# Fitting an antibody to the helices of a HigA antitoxin

How does an antibody hold a surface where hydrophobic patches lie among charged side chains and exposed backbone? It has to cover the greasy parts while giving polar groups a partner for the water they lose. That was the problem posed by a largely helical site on the HigA-family addiction module antidote protein from Yersiniaceae.

Target sequence: MSVQHPGEVIQAAVEASGLTLRQVGEKVGISHATLSRLINKKAQLTAEAAVKLGGFCNETPLALLSIQNRYDLAQIMGDDAQI

Starting antibody Fv: VH: QVQLQESGPGLVKPSETLSLTCTVSGGSSSIIGYRWGWIRQPPGKGLEWIGSIFGIEFTDYNPSLKSRVTISVDTSKNQFSLKMNSMTAADTAVYYCARIQRATSNVYDDSGGPFFDYWGQGTLVTVSS VL: QSALTQPPSVSGAPGQRVAISCTGSSADIEDYTAIHWYQQLPRTAPKLLIYGNNKRPSGVPDRFSGSQSGTSASLVITGLQPEDEADYFCQSLDSKLDLIVFGTGTKVTVL

Backbone model:
């Protein structure tokens, strides 16, 4: 059981798409730099980014934000925090 | 074990719209989770990429055809489709559908590029008056 | 004006080695990504033979190999077999145009 970051979901979608990171950024309206930081877990997923990425990741914006919230809580409570 | 099968009319009149469907079967994967493409080959000639779709809405088209091409997905039937308007005799070709994959899992490595790992058998479309 | 140029034909006797070149015609050759190769037997669909310049998918014999150097790529068939008589196409992405490009095709004849 691992605590997932939304960057892992984004990375899997980019891999599955067969598109370059630049092409993905152009299609979803998010800069290459921001996508890179999300994938590397160096940025939090904002509500605006979740709306832009939801369709690409085949997730609702709320589902993506929920992944971010679970990750943030685990950092504060500990990686193996029980639900 | 993914299998692709093109279907549609073999004969189209000049100026009319071609409509082809690719049915994806075998395996357990959803059509939304992959990138799919259309390619054509005029008799005795080379291959030309028409366009592709990832998910529901993320399309790319060959710039030379973009003004007349629409690619779409029907998730309930596990199908994706090609519409091409204003057909002419120059559009006579075998039309293939195919699955697109990425050559490298490293998303920062732009050198990987896409390739076509599974192809349909092809369907000949003749444009004749 | 993206194009990948291949020789129209090559030939060899059974057991021999043949090589097929794939060369970008654009002045900005570095705009192409990895080269992939397809075999098309008569009256059949293309089949993936090599991807990512040099990787063989499962089921492709090791007598097929690919390489890329600078401005061109090469497909090599060693130990040529009669069943290798087919058309061969390279393919890449022109990343400047976002255009998937196929090569002009090469007919391999086994003598």
């Amino acid at each position: 059981m691992s605590v997932q970051h939304p960057g892992e979901v984004i990375q899997a979608a980019v891999e599955a798409s067969g598109l370059t990171l630049r092409q993905v950024g152009e299609k979803v309206g998010i800069s290459h730099a921001t996508l890179s930081r999300l994938i590397n877990k160096k940025a939090q997923l904002t509500a605006e980014a979740a709306v832009k990425l939801g369709g690409f990741c085949n997730e609702t914006p709320l589902a993506l934000l929920s992944i971010q919230n679970r990750y943030d809580l685990a950092q504060i409570m500990g990686d193996d925090a029980q639900i | 074990q993914v299998q692709l099968q093109e279907s549609g009319p073999g004969l189209v009149k000049p100026s009319e719209t071609l409509s082809l469907t690719c049915t994806v079967s075998g395996g357990s994967s959803s059509i939304i989770g992959y990138r799919w493409g259309w390619i054509r080959q005029p008799p005795g000639k080379g291959l030309e990429w028409i366009g592709s779709i990832f998910g529901i809405e993320f399309t790319d088209y060959n710039p030379s055809l973009k003004s007349r091409v629409t690619i779409s997905v029907d998730t309930s039937k596990n199908q994706f489709s090609l519409k091409m308007n204003s057909m002419t005799a120059a559009d006579t070709a075998v039309y293939y559908c195919a699955r697109i994959q990425r050559a490298t899992s490293n998303v920062y490595d732009d050198s990987g590029g896409p390739f076509f790992d599974y192809w349909g058998q092809g369907t000949l479309v003749t444009v004749s008056s | 004006q993206s194009a990948l140029t291949q020789p129209p034909s090559v030939s060899g006797a059974p057991g021999q080695r043949v090589a097929i070149s794939c060369t970008g015609s654009s002045a900005d050759i570095e705009d192409y990504t990895a080269i992939h190769w397809y075999q098309q037997l008569p009256r059949t669909a293309p089949k993936l033979l090599i991807y990512g310049n040099n990787k063989r998918p499962s089921g492709v014999p090791d007598r097929f190999s690919g390489s890329q150097s600078g401005t061109s790529a090469s497909l090599v068939i060693t130990g040529l077999q009669p069943e290798d008589e087919a058309d061969y196409f390279c393919q890449s992405l022109d990343s400047k145009l976002d255009l998937i490009v196929f090569g002009t095709g090469t007919k391999v004849t086994v003598l």

Numbering runs sequentially along each chain, and all mutations were in the antibody. Each candidate was built from the best design so far, the reference, and compared with it. Every structure and outcome here was computed, and none was confirmed by experiment.

## Candidate 1

Against the reference, heavy-chain F54I, D60R and P114Y lost heavily on predicted affinity. No reliable pose emerged. Heavy-chain F54 had rested on target A16, S17 and F56, while heavy-chain P114 only grazed target G18. Heavy-chain D60 had formed a salt bridge with target K27, so arginine may have turned attraction into repulsion, though its effect was not isolated.

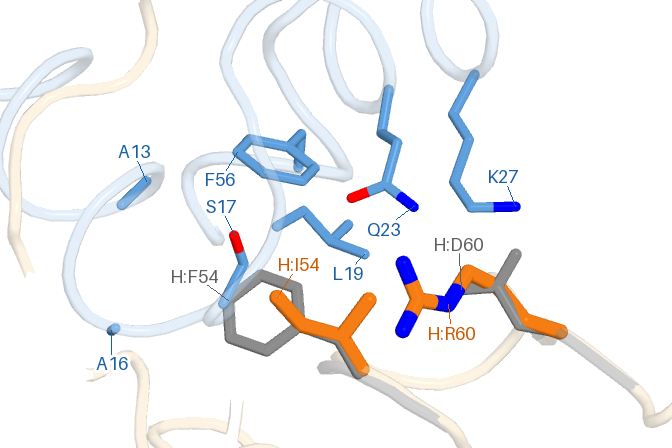
Heavy-chain F54I and D60R laid onto the reference pose, with old side chains gray, new ones orange and target residues, including K27 and F56, blue. The close-ups each come from a single predicted structure, whose polar contacts are dashed; the text follows the consensus of the predictions, so the two can differ.

## Candidate 2

The likely effect of heavy-chain R35Y, F58R and Y108W was much weaker binding. The complex could not be modelled with confidence. All three original residues had been engaged: R35 with the backbone of target G18, F58 with target K27, V28, G55 and F56, and Y108 with target L21, S36, I39 and N40. Any of these mutations could have been responsible.

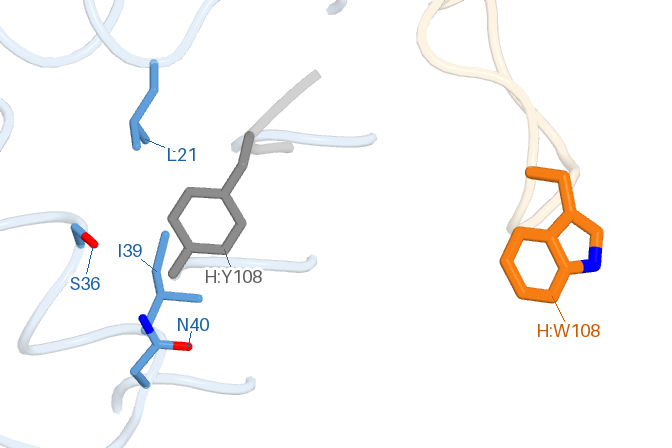
Heavy-chain Y108W laid onto the reference pose beside target L21, S36, I39 and N40.

## Candidate 3

The candidate combining heavy-chain S105A with light-chain I35V and D98N was predicted to bind far worse. In CDR-L3, neutral N98 kept a hydrogen bond to target Q23 but lost the salt bridge to target R22, which also lost its bond to the light-chain S95 backbone. The other mutated positions had little or no target contact, making the missing charge the likeliest cause.

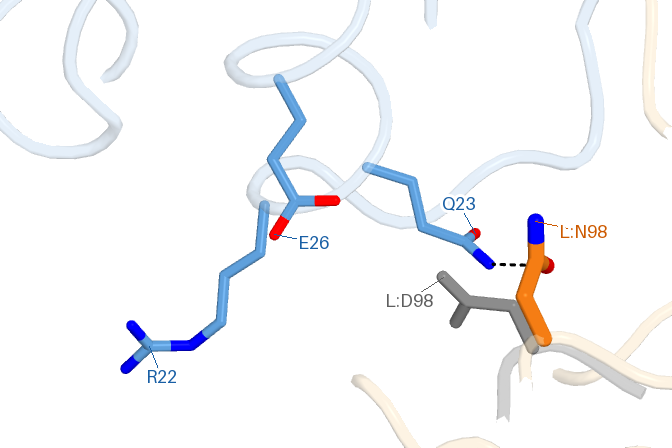
Light-chain D98N beside target R22, Q23 and E26.

## Candidate 4

With heavy-chain R35V and D60T plus light-chain S95F, the antibody was expected to grip far less tightly. Its placement was uncertain. Valine cannot reproduce arginine's hydrogen bond to target G18, nor threonine the salt bridge to target K27, and phenylalanine may have crowded the area around target R22.

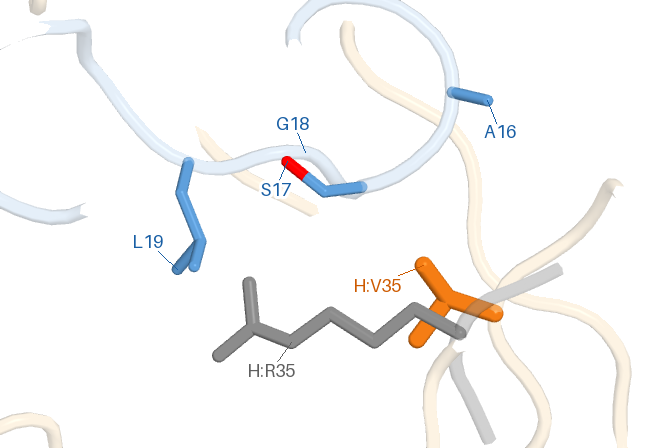
Heavy-chain R35V beside target A16, S17, G18 and L19.

## Candidate 5

Heavy-chain G33N and I56R enhanced predicted affinity, and both entered the reference. In CDR-H2, I56 had made no lasting contact, whereas the longer, polar arginine hydrogen-bonded to target N58. Heavy-chain position 33 only brushed target A16 before and after. The new bond plausibly explained the gain, although the mutations were not tested separately.

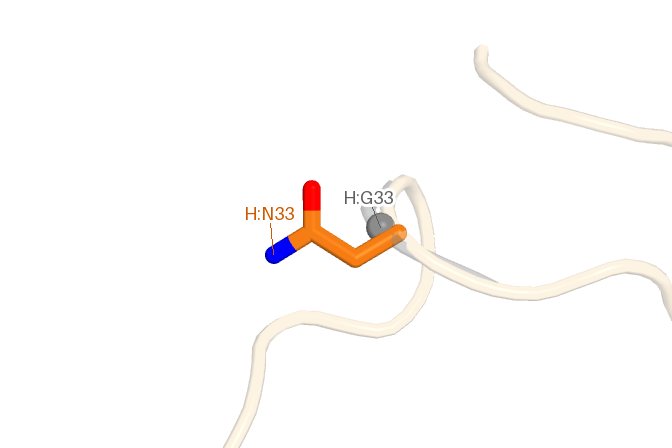
Heavy-chain G33N, with no target residue near enough to be drawn.

## Candidate 6

Heavy-chain N33F and S105N likely made a poorer binder than the reference. The new CDR-H1 ring settled against target N58, while heavy-chain position 105 still skimmed target E15. These contacts did not explain the decline, and the added packing was no guarantee of improvement.

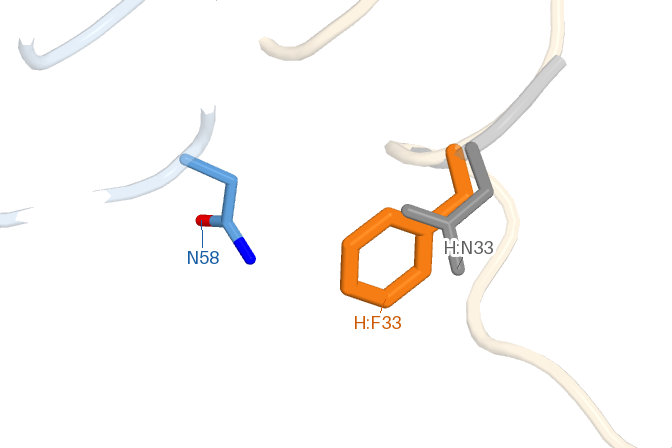
Heavy-chain N33F beside target N58.

## Candidate 7

Heavy-chain N33S, D60N and S105F lost to the reference by a wide margin on computed affinity. Heavy-chain N60 gave up the salt bridge to target K27, while the other mutated positions stayed marginal. Packing also thinned elsewhere: heavy-chain F58, V107 and Y108 lost contact with target K27, Q11 and I39, respectively. Removing the charge may have loosened the wider fit.

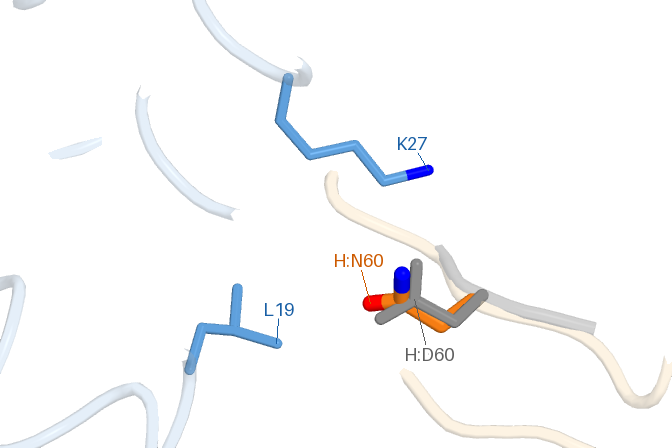
Heavy-chain D60N beside target L19 and K27.

## Candidate 8

The predicted effect of heavy-chain R102D alone was far weaker binding. No dependable pose was found. This CDR-H3 arginine had lain against target E15 and G18 and hydrogen-bonded to the backbone of target L19. Aspartate lacks that reach and cannot donate the bond, and its negative charge probably sat badly near the glutamate.

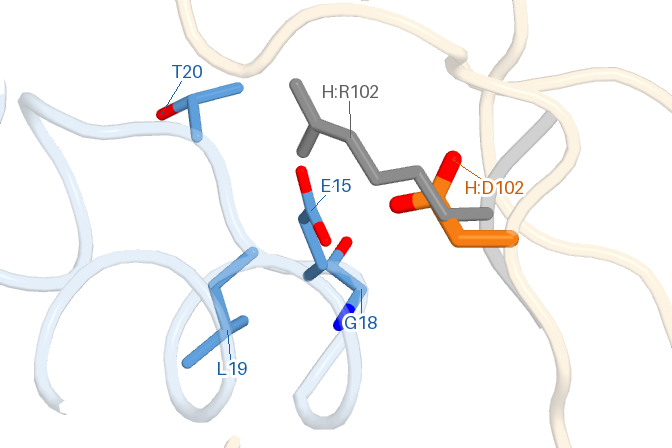
Heavy-chain R102D beside target E15, G18, L19 and T20.

## Candidate 9

The candidate carrying heavy-chain F54E and F58L with light-chain D98S was modelled to bind much worse. Its new contacts could not be established. It had given up both CDR-H2 rings that met target F56, along with the charge that paired with target R22, so there were several plausible causes.

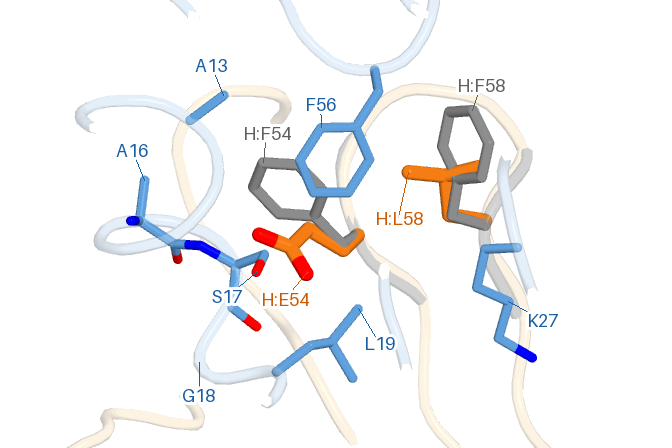
Heavy-chain F58L and F54E laid onto the reference pose near target A16, S17, K27 and F56.

## Candidate 10

The heavy-chain F58E form was predicted to grip much less tightly. It yielded no trustworthy pose, but here the loss belonged to a single mutation. The phenylalanine had covered target K27, G55 and F56. Although glutamate might seem a natural partner for that lysine, the patch apparently preferred a broad nonpolar surface.

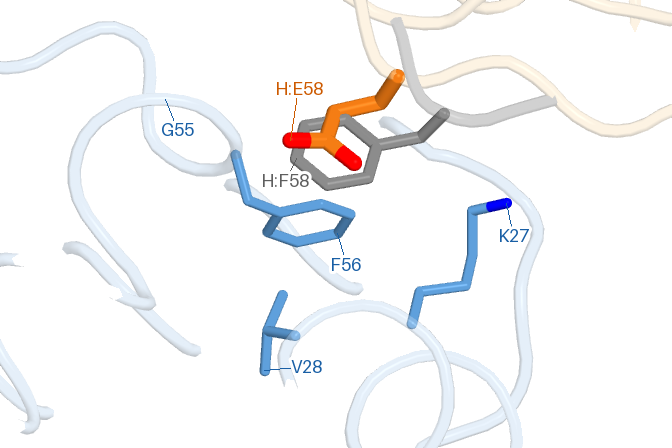
Heavy-chain F58E beside target K27, V28, G55 and F56.

## Candidate 11

Heavy-chain F58E and S105I with light-chain S95E sharply reduced predicted affinity. The binding geometry was again unresolved. Since F58E had been so damaging alone, little could be learned about its companions, at positions that had faced target E15 and R22, except that they did not rescue it.

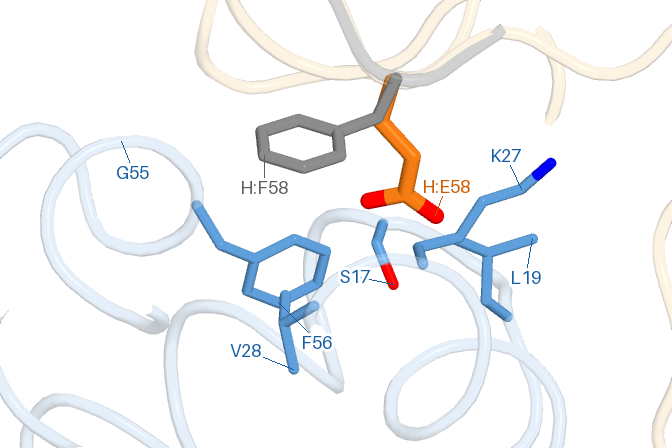
Heavy-chain F58E laid onto the reference pose near target K27, V28, G55 and F56.

## Candidate 12

Heavy-chain R35S and D110Y gave what was likely a poorer binder. The serine hydrogen-bonded to the backbone of target S17 but no longer reached target G18 or L19. The tyrosine sat against target T20, as aspartate had. Heavy-chain V107 and Y108 also shed contacts, suggesting that the pair disturbed the seating of CDR-H3.

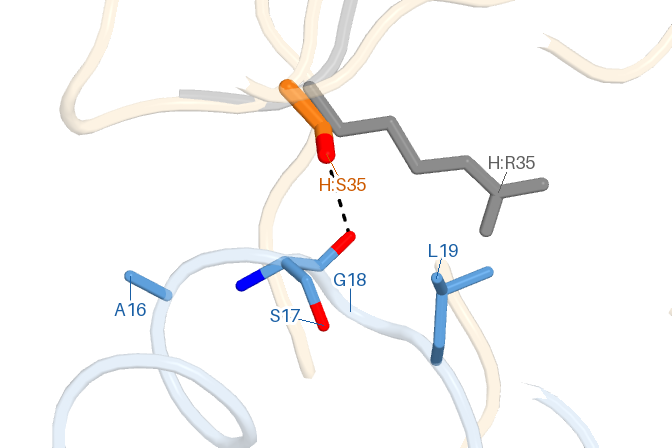
Heavy-chain R35S beside target A16, S17, G18 and L19.

## Candidate 13

Heavy-chain Y108L won on predicted affinity and became the reference. Leucine kept the packing against target S36 and I39, while giving up tyrosine's hydrogen bonds and its contact with target L21. Heavy-chain D110 now met that same L21 and hydrogen-bonded to its backbone, and heavy-chain R35 gained packing against target G18. The smaller side chain may have let the surrounding loops settle closer.

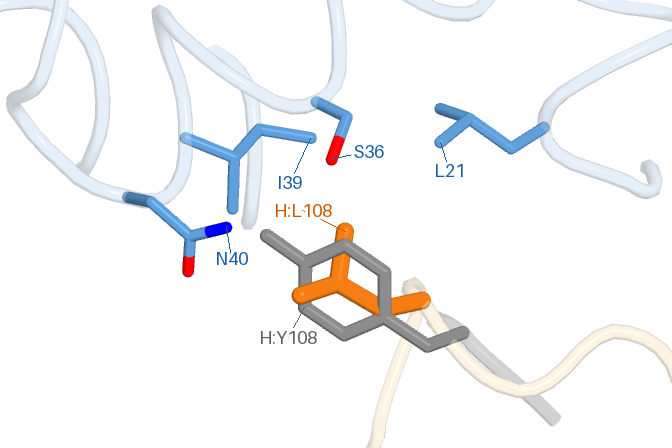
Heavy-chain Y108L beside target L21, S36, I39 and N40.

## Candidate 14

The expected effect of heavy-chain Y34I and R35Y was much weaker binding. Heavy-chain position 34 remained at the fringe, near target A16. The new tyrosine still covered target S17, G18 and L19 but lacked the hydrogen bond to the G18 backbone. Arginine's bond or charge probably mattered beyond its packing, though Y34I may have contributed.

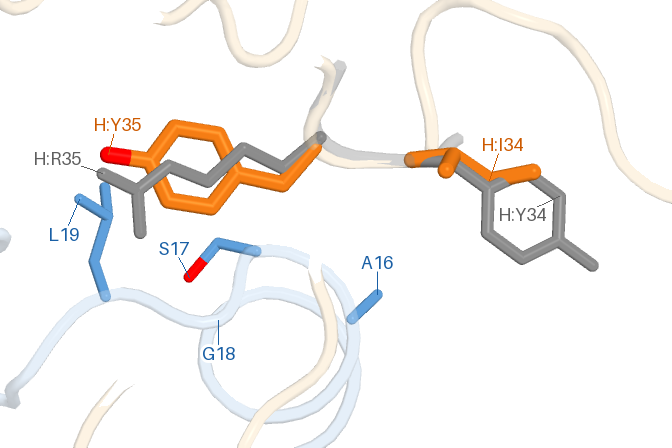
Heavy-chain R35Y and Y34I beside target A16, S17, G18 and L19.

## Candidate 15

The candidate with heavy-chain Y34A and P114A plus light-chain S95T was predicted to bind better, and all three were carried forward. The alanines only grazed target A16 and G18, like their predecessors, and threonine kept the hydrogen bond from its backbone to target R22. Heavy-chain R102 gained packing against target G18. A subtle loop adjustment was possible, but the contacts singled out no mutation.

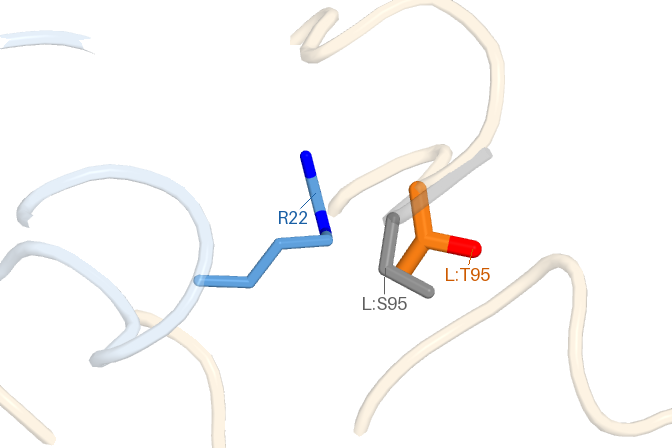
Light-chain S95T beside target R22.

## Candidate 16

Heavy-chain I32L and S105G were predicted to be on par with the reference and were not kept. Leucine touched target N58 more lightly than isoleucine had, and glycine, like serine, hardly met target E15. These edge positions seemed to tolerate the pair.

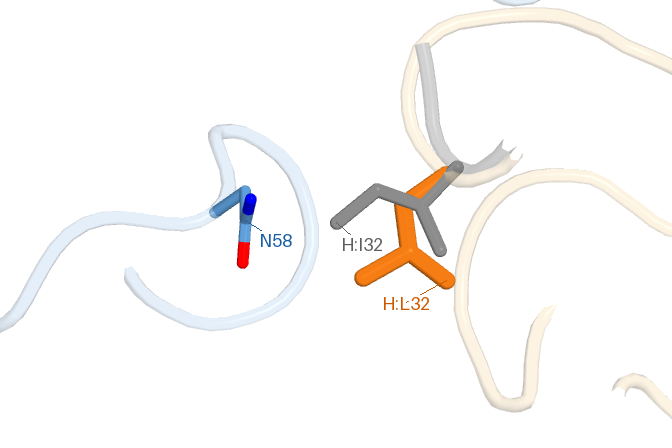
Heavy-chain I32L beside target N58.

## What this target wants

The best design was candidate 15, predicted to bind far better than the start and with a confidently modelled interface. It carried heavy-chain G33N, Y34A, I56R, Y108L and P114A, plus light-chain S95T.

Final sequence: VH: QVQLQESGPGLVKPSETLSLTCTVSGGSSSIINARWGWIRQPPGKGLEWIGSIFGREFTDYNPSLKSRVTISVDTSKNQFSLKMNSMTAADTAVYYCARIQRATSNVLDDSGGAFFDYWGQGTLVTVSS VL: QSALTQPPSVSGAPGQRVAISCTGSSADIEDYTAIHWYQQLPRTAPKLLIYGNNKRPSGVPDRFSGSQSGTSASLVITGLQPEDEADYFCQSLDTKLDLIVFGTGTKVTVL

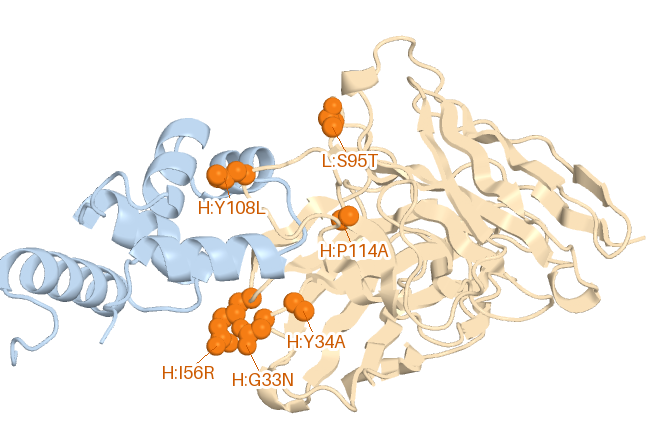
The final complex, with the target pale blue, the antibody pale orange and side chains that differ from the start as orange spheres.

The predictions favored arginines at heavy-chain 35 and 102 to reach the backbone of the target's G18–L19 loop, and phenylalanines at heavy-chain 54 and 58 around target F56. Against target I39, they favored the compact hydrophobic pair of heavy-chain V107 and L108, with heavy-chain D110 bonding to the backbone of target L21 and R22. Light-chain 98 did best as an aspartate facing target R22.

Heavy-chain R56 and D60 also looked worth keeping, though neither showed a steady contact in the final model. The clearest things to avoid, each tested alone, were acidic side chains at heavy-chain 58 and 102. Combined mutations also argued against replacing heavy-chain R35 or F54, or removing the negative charge from heavy-chain D60 or light-chain D98. The predicted gains came from keeping those anchors, adjusting the edges and trimming heavy-chain 108 to leucine.